The target is a transposase helix-turn-helix domain-containing protein from Cyanophyceae.

Target sequence: MRYRQALKMSTSDFKRTYGVSQETFQKMIEVVLKAKIGKRGCHSKLSIPDQILLTLQYLREYRTFFHIAQDWGVHESTAYRIVRRIEDVLIKSEEFRLPSQRQLQKSG

Starting binder sequence: MSEENKEYLKDLLEYIAAELEKKKLSKTEKRAWLRIYFLYKQVSEADGDEAIERILKRLKKILEKFDTKILDEAEKSDNPNIREGARKIRQ

Backbone model:
Amino acid sequence: MRYRQALKMSTSDFKRTYGVSQETFQKMIEVVLKAKIGKRGCHSKLSIPDQILLTLQYLREYRTFFHIAQDWGVHESTAYRIVRRIEDVLIKSEEFRLPSQRQLQKSG
Amino acid sequence: MSEENKEYLKDLLEYIAAELEKKKLSKTEKRAWLRIYFLYKQVSEADGDEAIERILKRLKKILEKFDTKILDEAEKSDNPNIREGARKIRQ
């Protein structure tokens, strides 16, 4: 539901709300799905795209876990666990690096 | 003006990210690395000097949780944009 609402946003509004382009968000979905995060005890009623949107809202640093949990209809501890797991997957993937960090991998 | 400020900030953020990758990162440093990525993505969308100042303030807060050696080394960098970025954060 929330992911489907996010799909209706303009490119500008999406980036203002979540801090990344829709293109980067799609890449995050691919990365998290490949990591098989759902197999390792995802307790959330939220889809993988929704869990990423929840995490992006937290990373913009204008929301607490209390407010995130209320907005998404989950317990505060669930929101915390979602954010921690998504962050760890994104970091481990090494797909979200600055251009200078990529030069050694994509010089061609 | 605004474009010049963006260039300083992009170079500084790339420098900091590269320096963090040289270390065995703590959990706090790993989260900072991801936040530096998000700040970098926001630089191109920054409209005016106020937006740049907000990004600098957030970066300063992130770095206050770490050893400040990165900024000390940045002030001595061969890259004038990195030196200028480091000075602006310390002001």

All structures and outcomes here are computed predictions, and none has been confirmed by experiment.

## Round 1

Q: Does the binder attach better after L13F and Y37K?

A: No, it is predicted to attach less well. In the starting design, our reference, binder Leu13 grazes target Leu98, while Tyr37 lies against the target's Phe96, Arg97 and Leu98. The variant cannot be placed reliably. Lysine may be a poor replacement for a ring on this largely greasy loop, though L13F could also contribute.

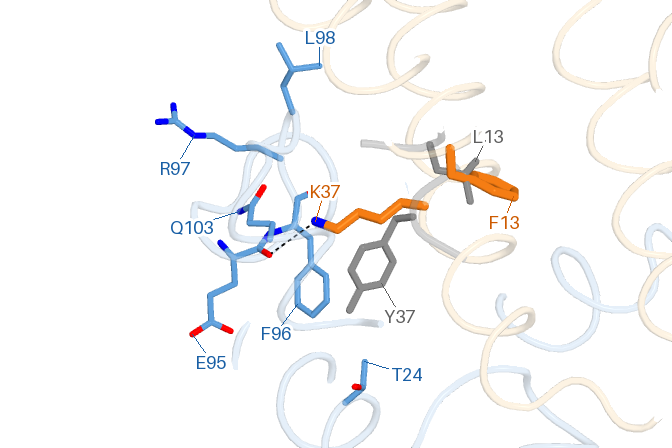
Y37K and L13F with target Phe96, Arg97 and Leu98; close-ups show old side chains in gray, new ones in orange and target residues in blue. Here and below, any dashes link polar atoms that lie close in one sampled model; some don't hold up in repeat predictions, and the text doesn't count them.

## Round 2

Q: Is the E21D, R31W variant worth synthesizing for tighter binding?

A: Probably not; predicted binding looks unchanged. Binder position 21 trades a salt bridge with target Arg97 for a hydrogen bond to Gln101. Binder Arg31 pairs with target Glu87 but also presses against the like-charged Arg84; tryptophan only brushes Tyr58 and Glu87. Losing both attraction and repulsion may even out.

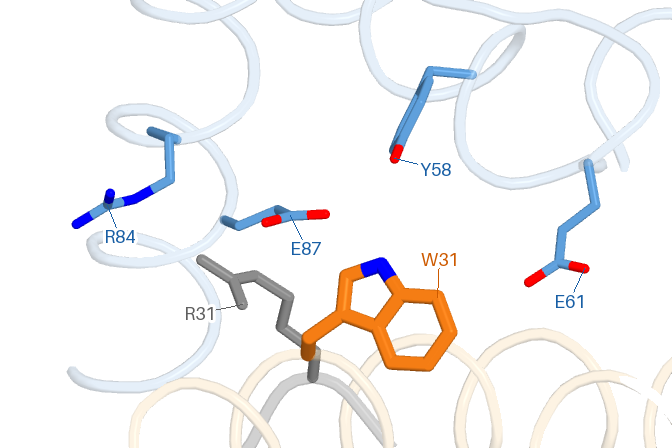
R31W with target Tyr58, Arg84 and Glu87.

## Round 3

Q: Would K27I and R35K help or hurt the interaction?

A: Neither, according to the prediction. Binder Lys27 has no lasting contact, and isoleucine just reaches target Asp88. At binder position 35, lysine keeps arginine's contact with target Leu59 but drops its salt bridge to Glu61, suggesting that this bridge is dispensable.

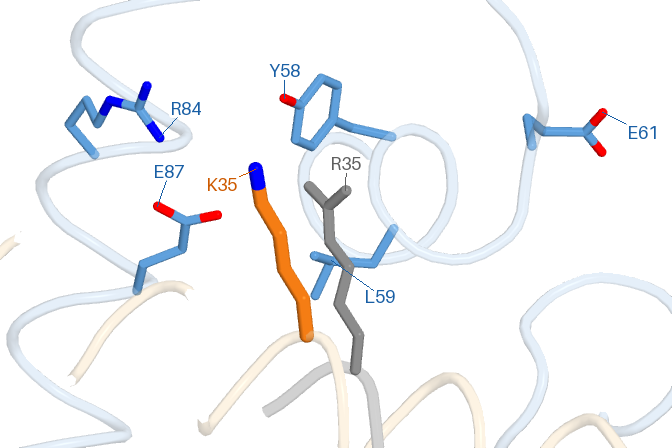
R35K with target Leu59 and Glu61.

## Round 4

Q: How do R31G, F38K and E45V rate together: helpful, harmful or neutral?

A: Harmful, in the prediction. In the reference, binder Phe38 nestles among the target's Val20, Met28, Leu56 and Leu59, while Arg31 and Glu45 form salt bridges with target Glu87 and Lys15. The variant has no dependable placement. A charge in Phe38's hydrophobic pocket is a plausible cause, but the substitutions cannot be separated.

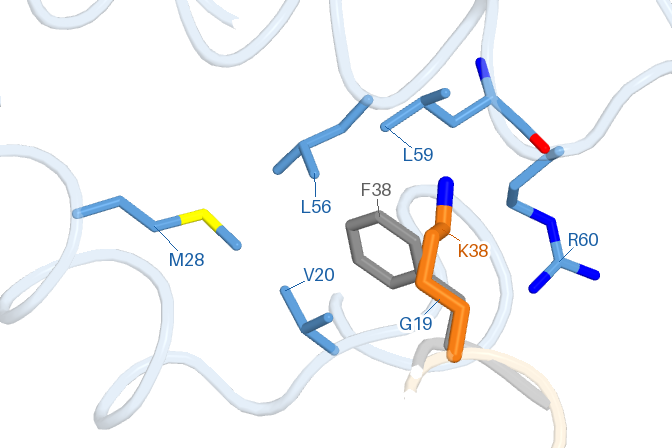
F38K, with the variant laid onto the earlier design's pose, beside target Val20, Met28, Leu56 and Leu59.

## Round 5

Q: Does binding get worse or better with W33K and A51E?

A: Better, the prediction says. Binder Trp33 rests on target Phe96 and Arg97, and its replacement puts a positive charge near Arg97, which hardly looks favorable. However, Glu51 on the binder's third helix forms a salt bridge with target Arg60, where alanine made no contact. Binder Arg54, despite sharing Arg60's charge, gains a hydrogen bond to its backbone, and binder Arg58 gains one to the backbone of Glu61. Anchoring this helix may outweigh the lost ring. Both substitutions enter the reference.

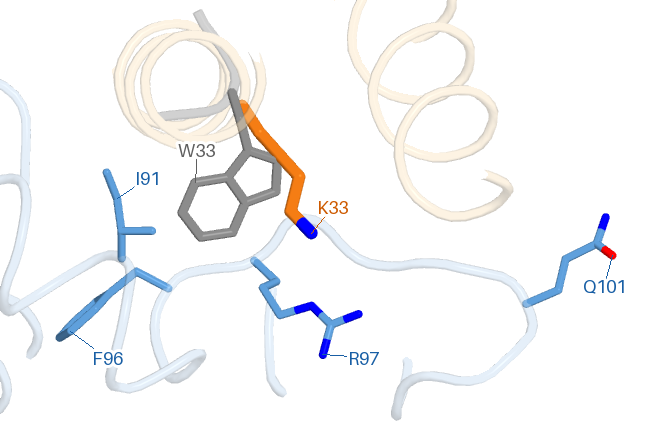
W33K with target Phe96 and Arg97.

## Round 6

Q: After E21G, Y37I and R58F, does the binder attach better than before?

A: No, it is predicted to attach far less well. The binder gives up Glu21's partner charge for target Arg97, Tyr37's ring against the Phe96 loop, and the Arg58 side chain that hydrogen-bonds to the target backbone from Leu59 to Glu61 and leans on Tyr62. No trustworthy arrangement emerges, perhaps because both flanks of the interface are disturbed at once.

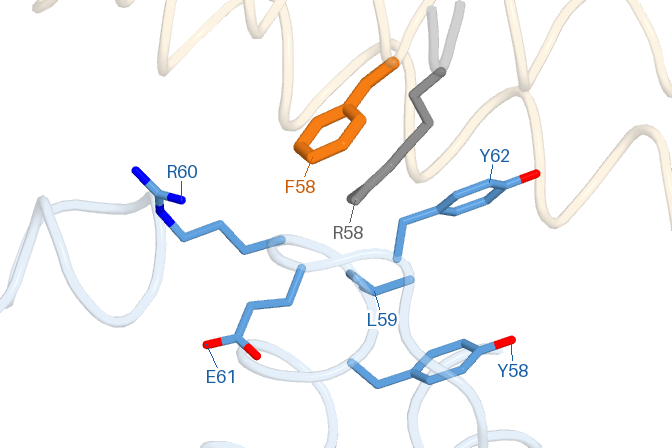
R58F with target Leu59, Arg60, Glu61 and Tyr62.

## Round 7

Q: If tighter binding is the goal, is the A32G, E45G variant worth making?

A: Yes, likely so; predicted binding is far better. Binder position 32 makes no steady contact either way. In a binder loop, Glu45 loses its salt bridge to target Lys15, and glycine only skims Lys15 and Arg16. Meanwhile binder Ser44 hydrogen-bonds to Lys15, Gln42 bonds to the backbone of target Leu59, and Phe38 reaches target Leu90, although Arg58 releases the Glu61 backbone. Glycine's flexibility may let the binder settle more snugly. The pair joins the reference.

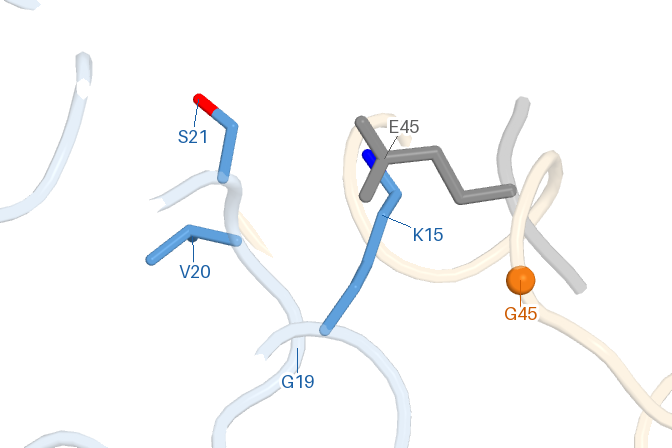
E45G with target Lys15, Gly19 and Val20.

## Round 8

Q: Would K41E with F66M help or hurt?

A: Hurt, by the prediction. Like lysine, glutamate at binder position 41 touches target Val20 and bonds through its backbone to Lys15. Binder position 66 stays off the interface. Binder Tyr37 and Tyr40 pick up target Thr24 and Pro99, but Phe38 loses Leu90 and Gln42 loses its bond to Leu59. The substituted residues' own contacts do not explain the drop; a shift in seating might.

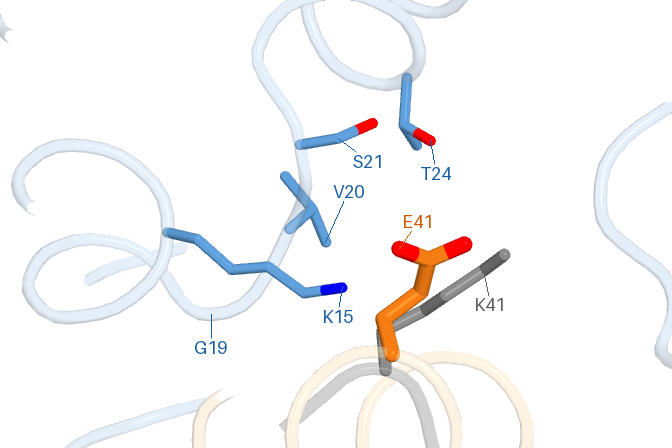
K41E with target Lys15, Val20 and Thr24.

## Round 9

Q: Are E14A, R54Q and R58M together helpful, harmful or neutral?

A: Very harmful, as modelled. Binder Ala14 gains a contact with target Leu104, and Met58 still lies against Tyr62. But Gln54 loses arginine's hold on the backbone of target Arg60, and the hydrogen bonds of binder Gln42 and Ser44 to Leu59 and Lys15 disappear. The combined loss of polar links may be the cost.

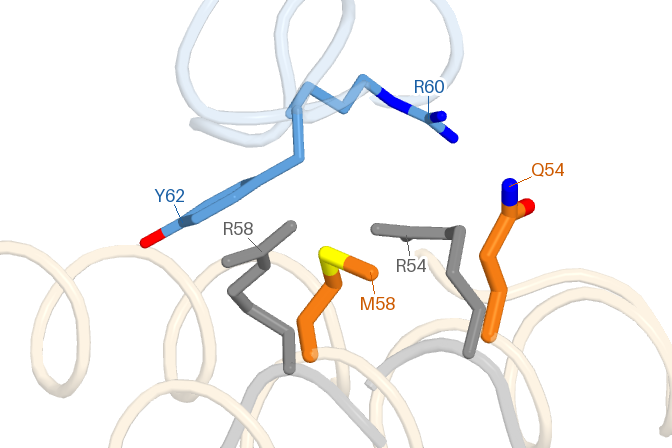
R58M and R54Q with target Arg60 and Tyr62.

## Round 10

Q: Is binding worse or better with R31V, R35V and Q42H?

A: Much worse, the prediction indicates. Binder Arg31 now forms salt bridges with target Glu87 and Asp88, and Arg35 with Glu87. The valines offer only nonpolar contact, with Ile91 and Leu59 respectively. Binder His42 bonds to target Arg60 in place of glutamine's bonds to Gly19 and Leu59, while binder Lys41 leaves Val20 and Arg54 loses its backbone bond. Rounds 2 and 3 tolerated changing either arginine, but removing both may leave the acidic patch unpartnered.

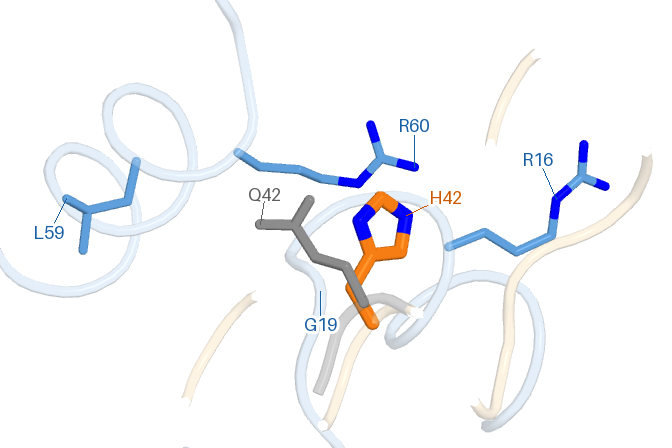
Q42H with target Gly19, Leu59 and Arg60.

## Round 11

Q: Do F38I, K41E and R58L make the binder attach better?

A: No, weaker attachment is predicted. Binder Ile38 retains only target Val20 from phenylalanine's pocket. Binder Glu41 adds hydrogen bonds to target Ser21 and Thr24, and Leu58 touches Arg60 as well as Tyr62. Elsewhere, binder Gln42 lets go of Leu59 and Arg60, and Asp47 loses its salt bridge to target Arg16. The new contacts apparently cannot make up for these losses and an underfilled pocket.

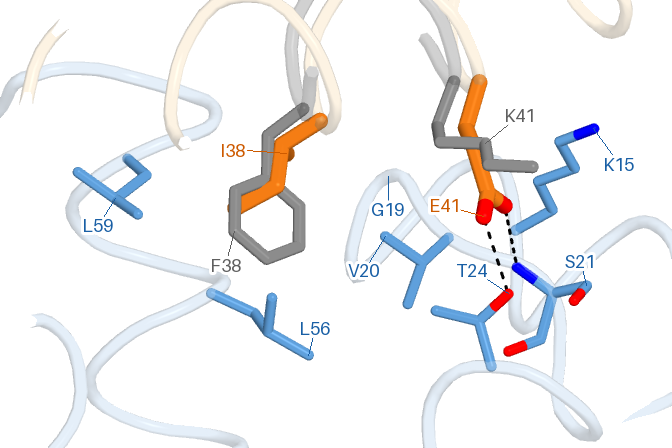
F38I and K41E with target Val20, Ser21, Thr24, Leu56 and Leu59.

## Round 12

Q: Is the E51K, R58Q variant worth synthesizing to tighten binding?

A: No, it is expected to bind worse. Reversing the charge at binder position 51 turns the salt bridge with target Arg60 into a meeting of like charges, and Gln58 touches Glu61 instead of Tyr62. Binder Phe38 loses Leu90, and Gln42 and Arg54 lose bonds to the target backbone. Together with round 5, this suggests that Arg60 favors an acidic partner.

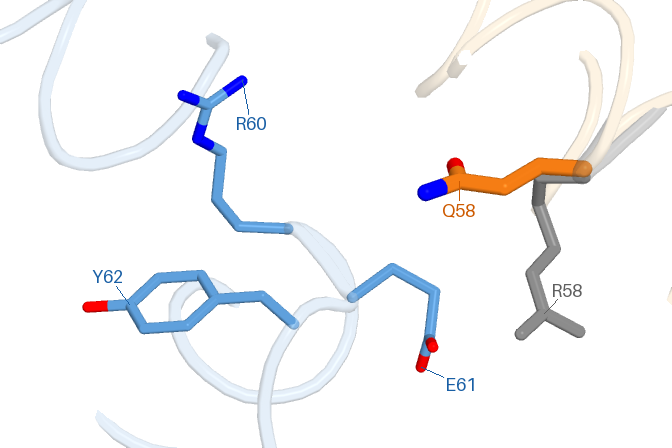
R58Q with target Arg60, Glu61 and Tyr62.

## Round 13

Q: Would E21Q and K41W help or hurt the interaction?

A: Hurt, with a large predicted drop. Neutral glutamine at binder position 21 loses the salt bridge to target Arg97. Binder Trp41 spreads over target Val20, Met28 and Phe96, giving up the backbone bond to Lys15. Binder Phe38 shifts from Met28 and Leu90 toward Gly19 and Arg60, and Gln42 loses its Leu59 bond. The bulky ring may be crowding Phe38 out.

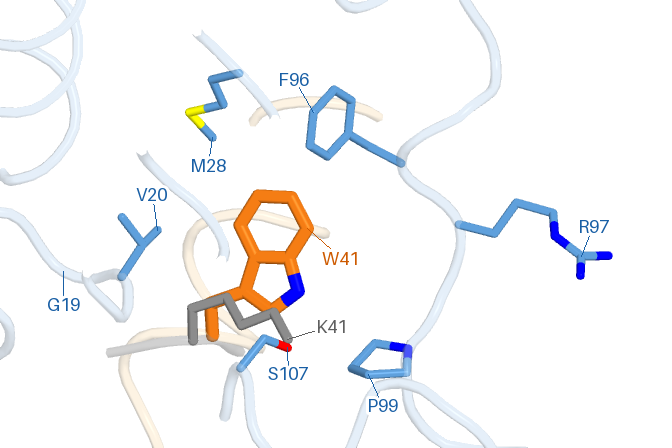
K41W with target Val20, Met28 and Phe96.

## Round 14

Q: How does L13S with A17Q rate: helpful, harmful or neutral?

A: Neutral, as predicted. Binder Ser13 grazes target Leu98 just as leucine does. Binder Gln17 keeps alanine's contact with Leu98, bonds to its backbone and reaches Arg97, while Gln42 loses its Leu59 bond. The changes may cancel, and that Gln42 bond seems not to be essential. The reference stays as it is.

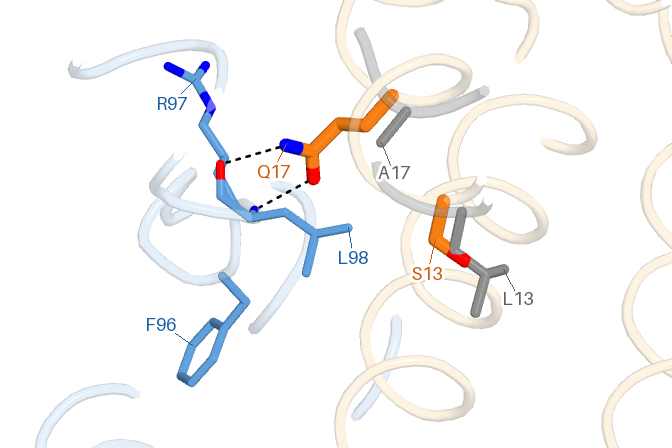
A17Q and L13S with target Arg97 and Leu98.

## Round 15

Q: Does binding get worse or better with E14L, K27Q and L56R?

A: Better, going by the prediction. Binder Glu14 has no steady partner, whereas leucine settles against target Leu98, a natural hydrophobic match. Binder Gln27 drops lysine's faint contact with target Asp88, and binder position 56 stays off the interface. Binder Glu21 fits more closely against Arg97, while Arg54 loses its backbone bond to Arg60. Leu14 is the likeliest contributor, though it is not tested alone. All three substitutions pass into the reference.

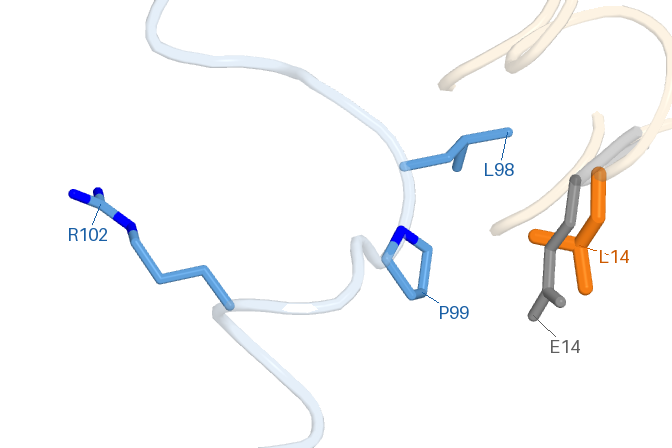
E14L with target Leu98 and Pro99.

## Round 16

Q: After L34F and Y37W, does the binder attach better than before?

A: No, it is predicted to attach less well. Both binder residues keep their partners and add more: Phe34 gains target Phe96 alongside Glu87, Leu90 and Ile91, and Trp37 extends to Val20, Thr24 and Met28. Yet binder Phe38 again slides from Met28 and Leu90 toward Gly19 and Arg60, and Glu21 sits less closely against Arg97. As in round 13, larger neighbors seem to compete for Phe38's pocket.

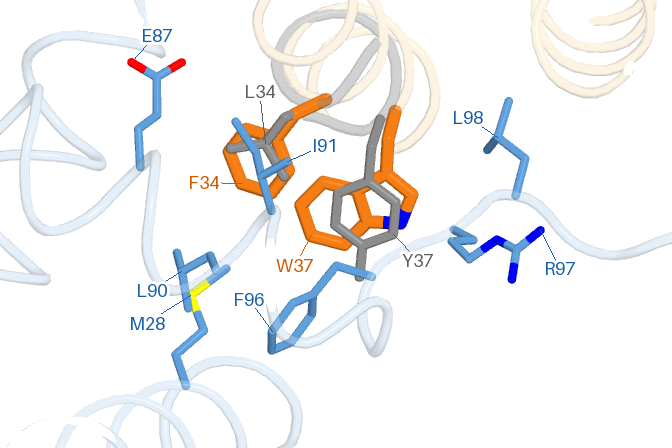
Y37W and L34F with target Met28, Leu90, Ile91 and Phe96.

## Round 17

Q: Is the R31Q, F38M variant worth making for tighter binding?

A: No, it is expected to bind far worse. Binder Gln31 loses the salt bridges to target Glu87 and Asp88, only brushing Glu87 and Ile91. Binder Met38 keeps target Met28, Leu56 and Leu59 but misses Val20 and Leu90. Binder Gln42 switches its bond from Leu59 to Arg60, Ser44 releases Lys15, and Glu21 loosens against Arg97. A flexible chain probably fills the pocket less well than a ring, and the lost charge may add to the cost.

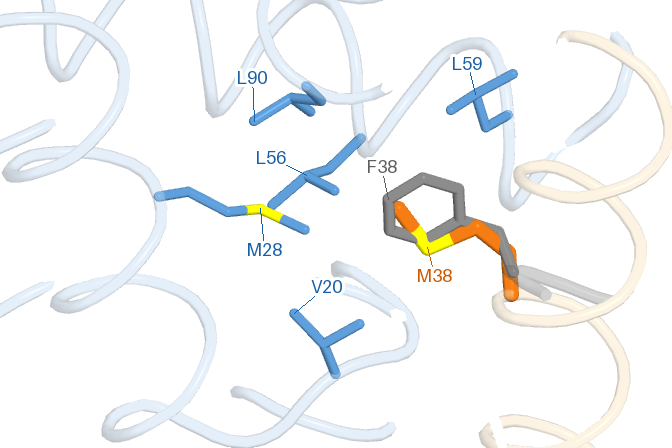
F38M with target Val20, Met28, Leu56, Leu59 and Leu90.

## The final design

The best design is the reference from round 15, carrying E14L, K27Q, A32G, W33K, E45G, A51E and L56R. It is predicted to bind far better than the start, with a confidently modelled interface.

Final sequence: MSEENKEYLKDLLLYIAAELEKKKLSQTEKRGKLRIYFLYKQVSGADGDEEIERIRKRLKKILEKFDTKILDEAEKSDNPNIREGARKIRQ

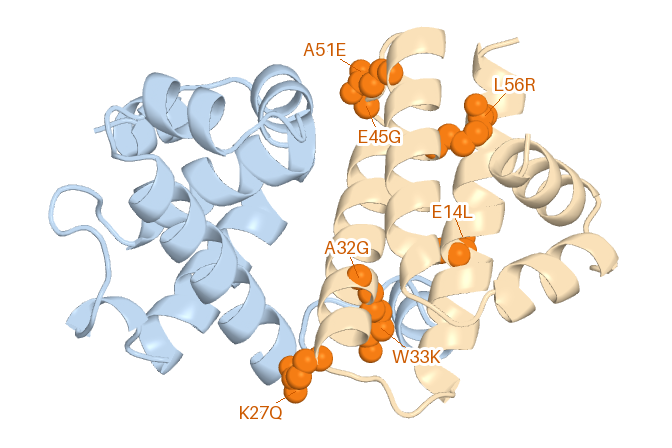
The whole final complex, with the target in pale blue, the binder in pale orange and side chains that differ from the start as orange spheres.

## What this target wants

The predictions favor a hydrophobic center on the binder's second helix. Phe38 fills the pocket of target Val20, Met28, Leu56, Leu59 and Leu90, with Leu34 against Leu90 and Ile91, and Tyr37 against Phe96, Arg97 and Leu98. On the first helix, leucine at binder position 14 suits target Leu98.

Around this center, they favor complementary charges: binder Glu51 for target Arg60, Glu21 for Arg97, Asp47 for Arg16, and Arg31 and Arg35 for the acidic patch at Glu87 and Asp88. Binder Gln42 and Ser44 supply hydrogen bonds, Arg58 rests on target Tyr62, and glycines at 32 and 45 together accompany the largest gain.

They disfavor replacing binder Phe38, Tyr37, Lys41 or Arg58, enlarging Phe38's neighbors, putting a positive charge at 51, or removing the charges at both 31 and 35. Because every round combines substitutions, each single-position preference remains an inference. Across them, extra contacts tend not to pay when Phe38 is pushed from its pocket.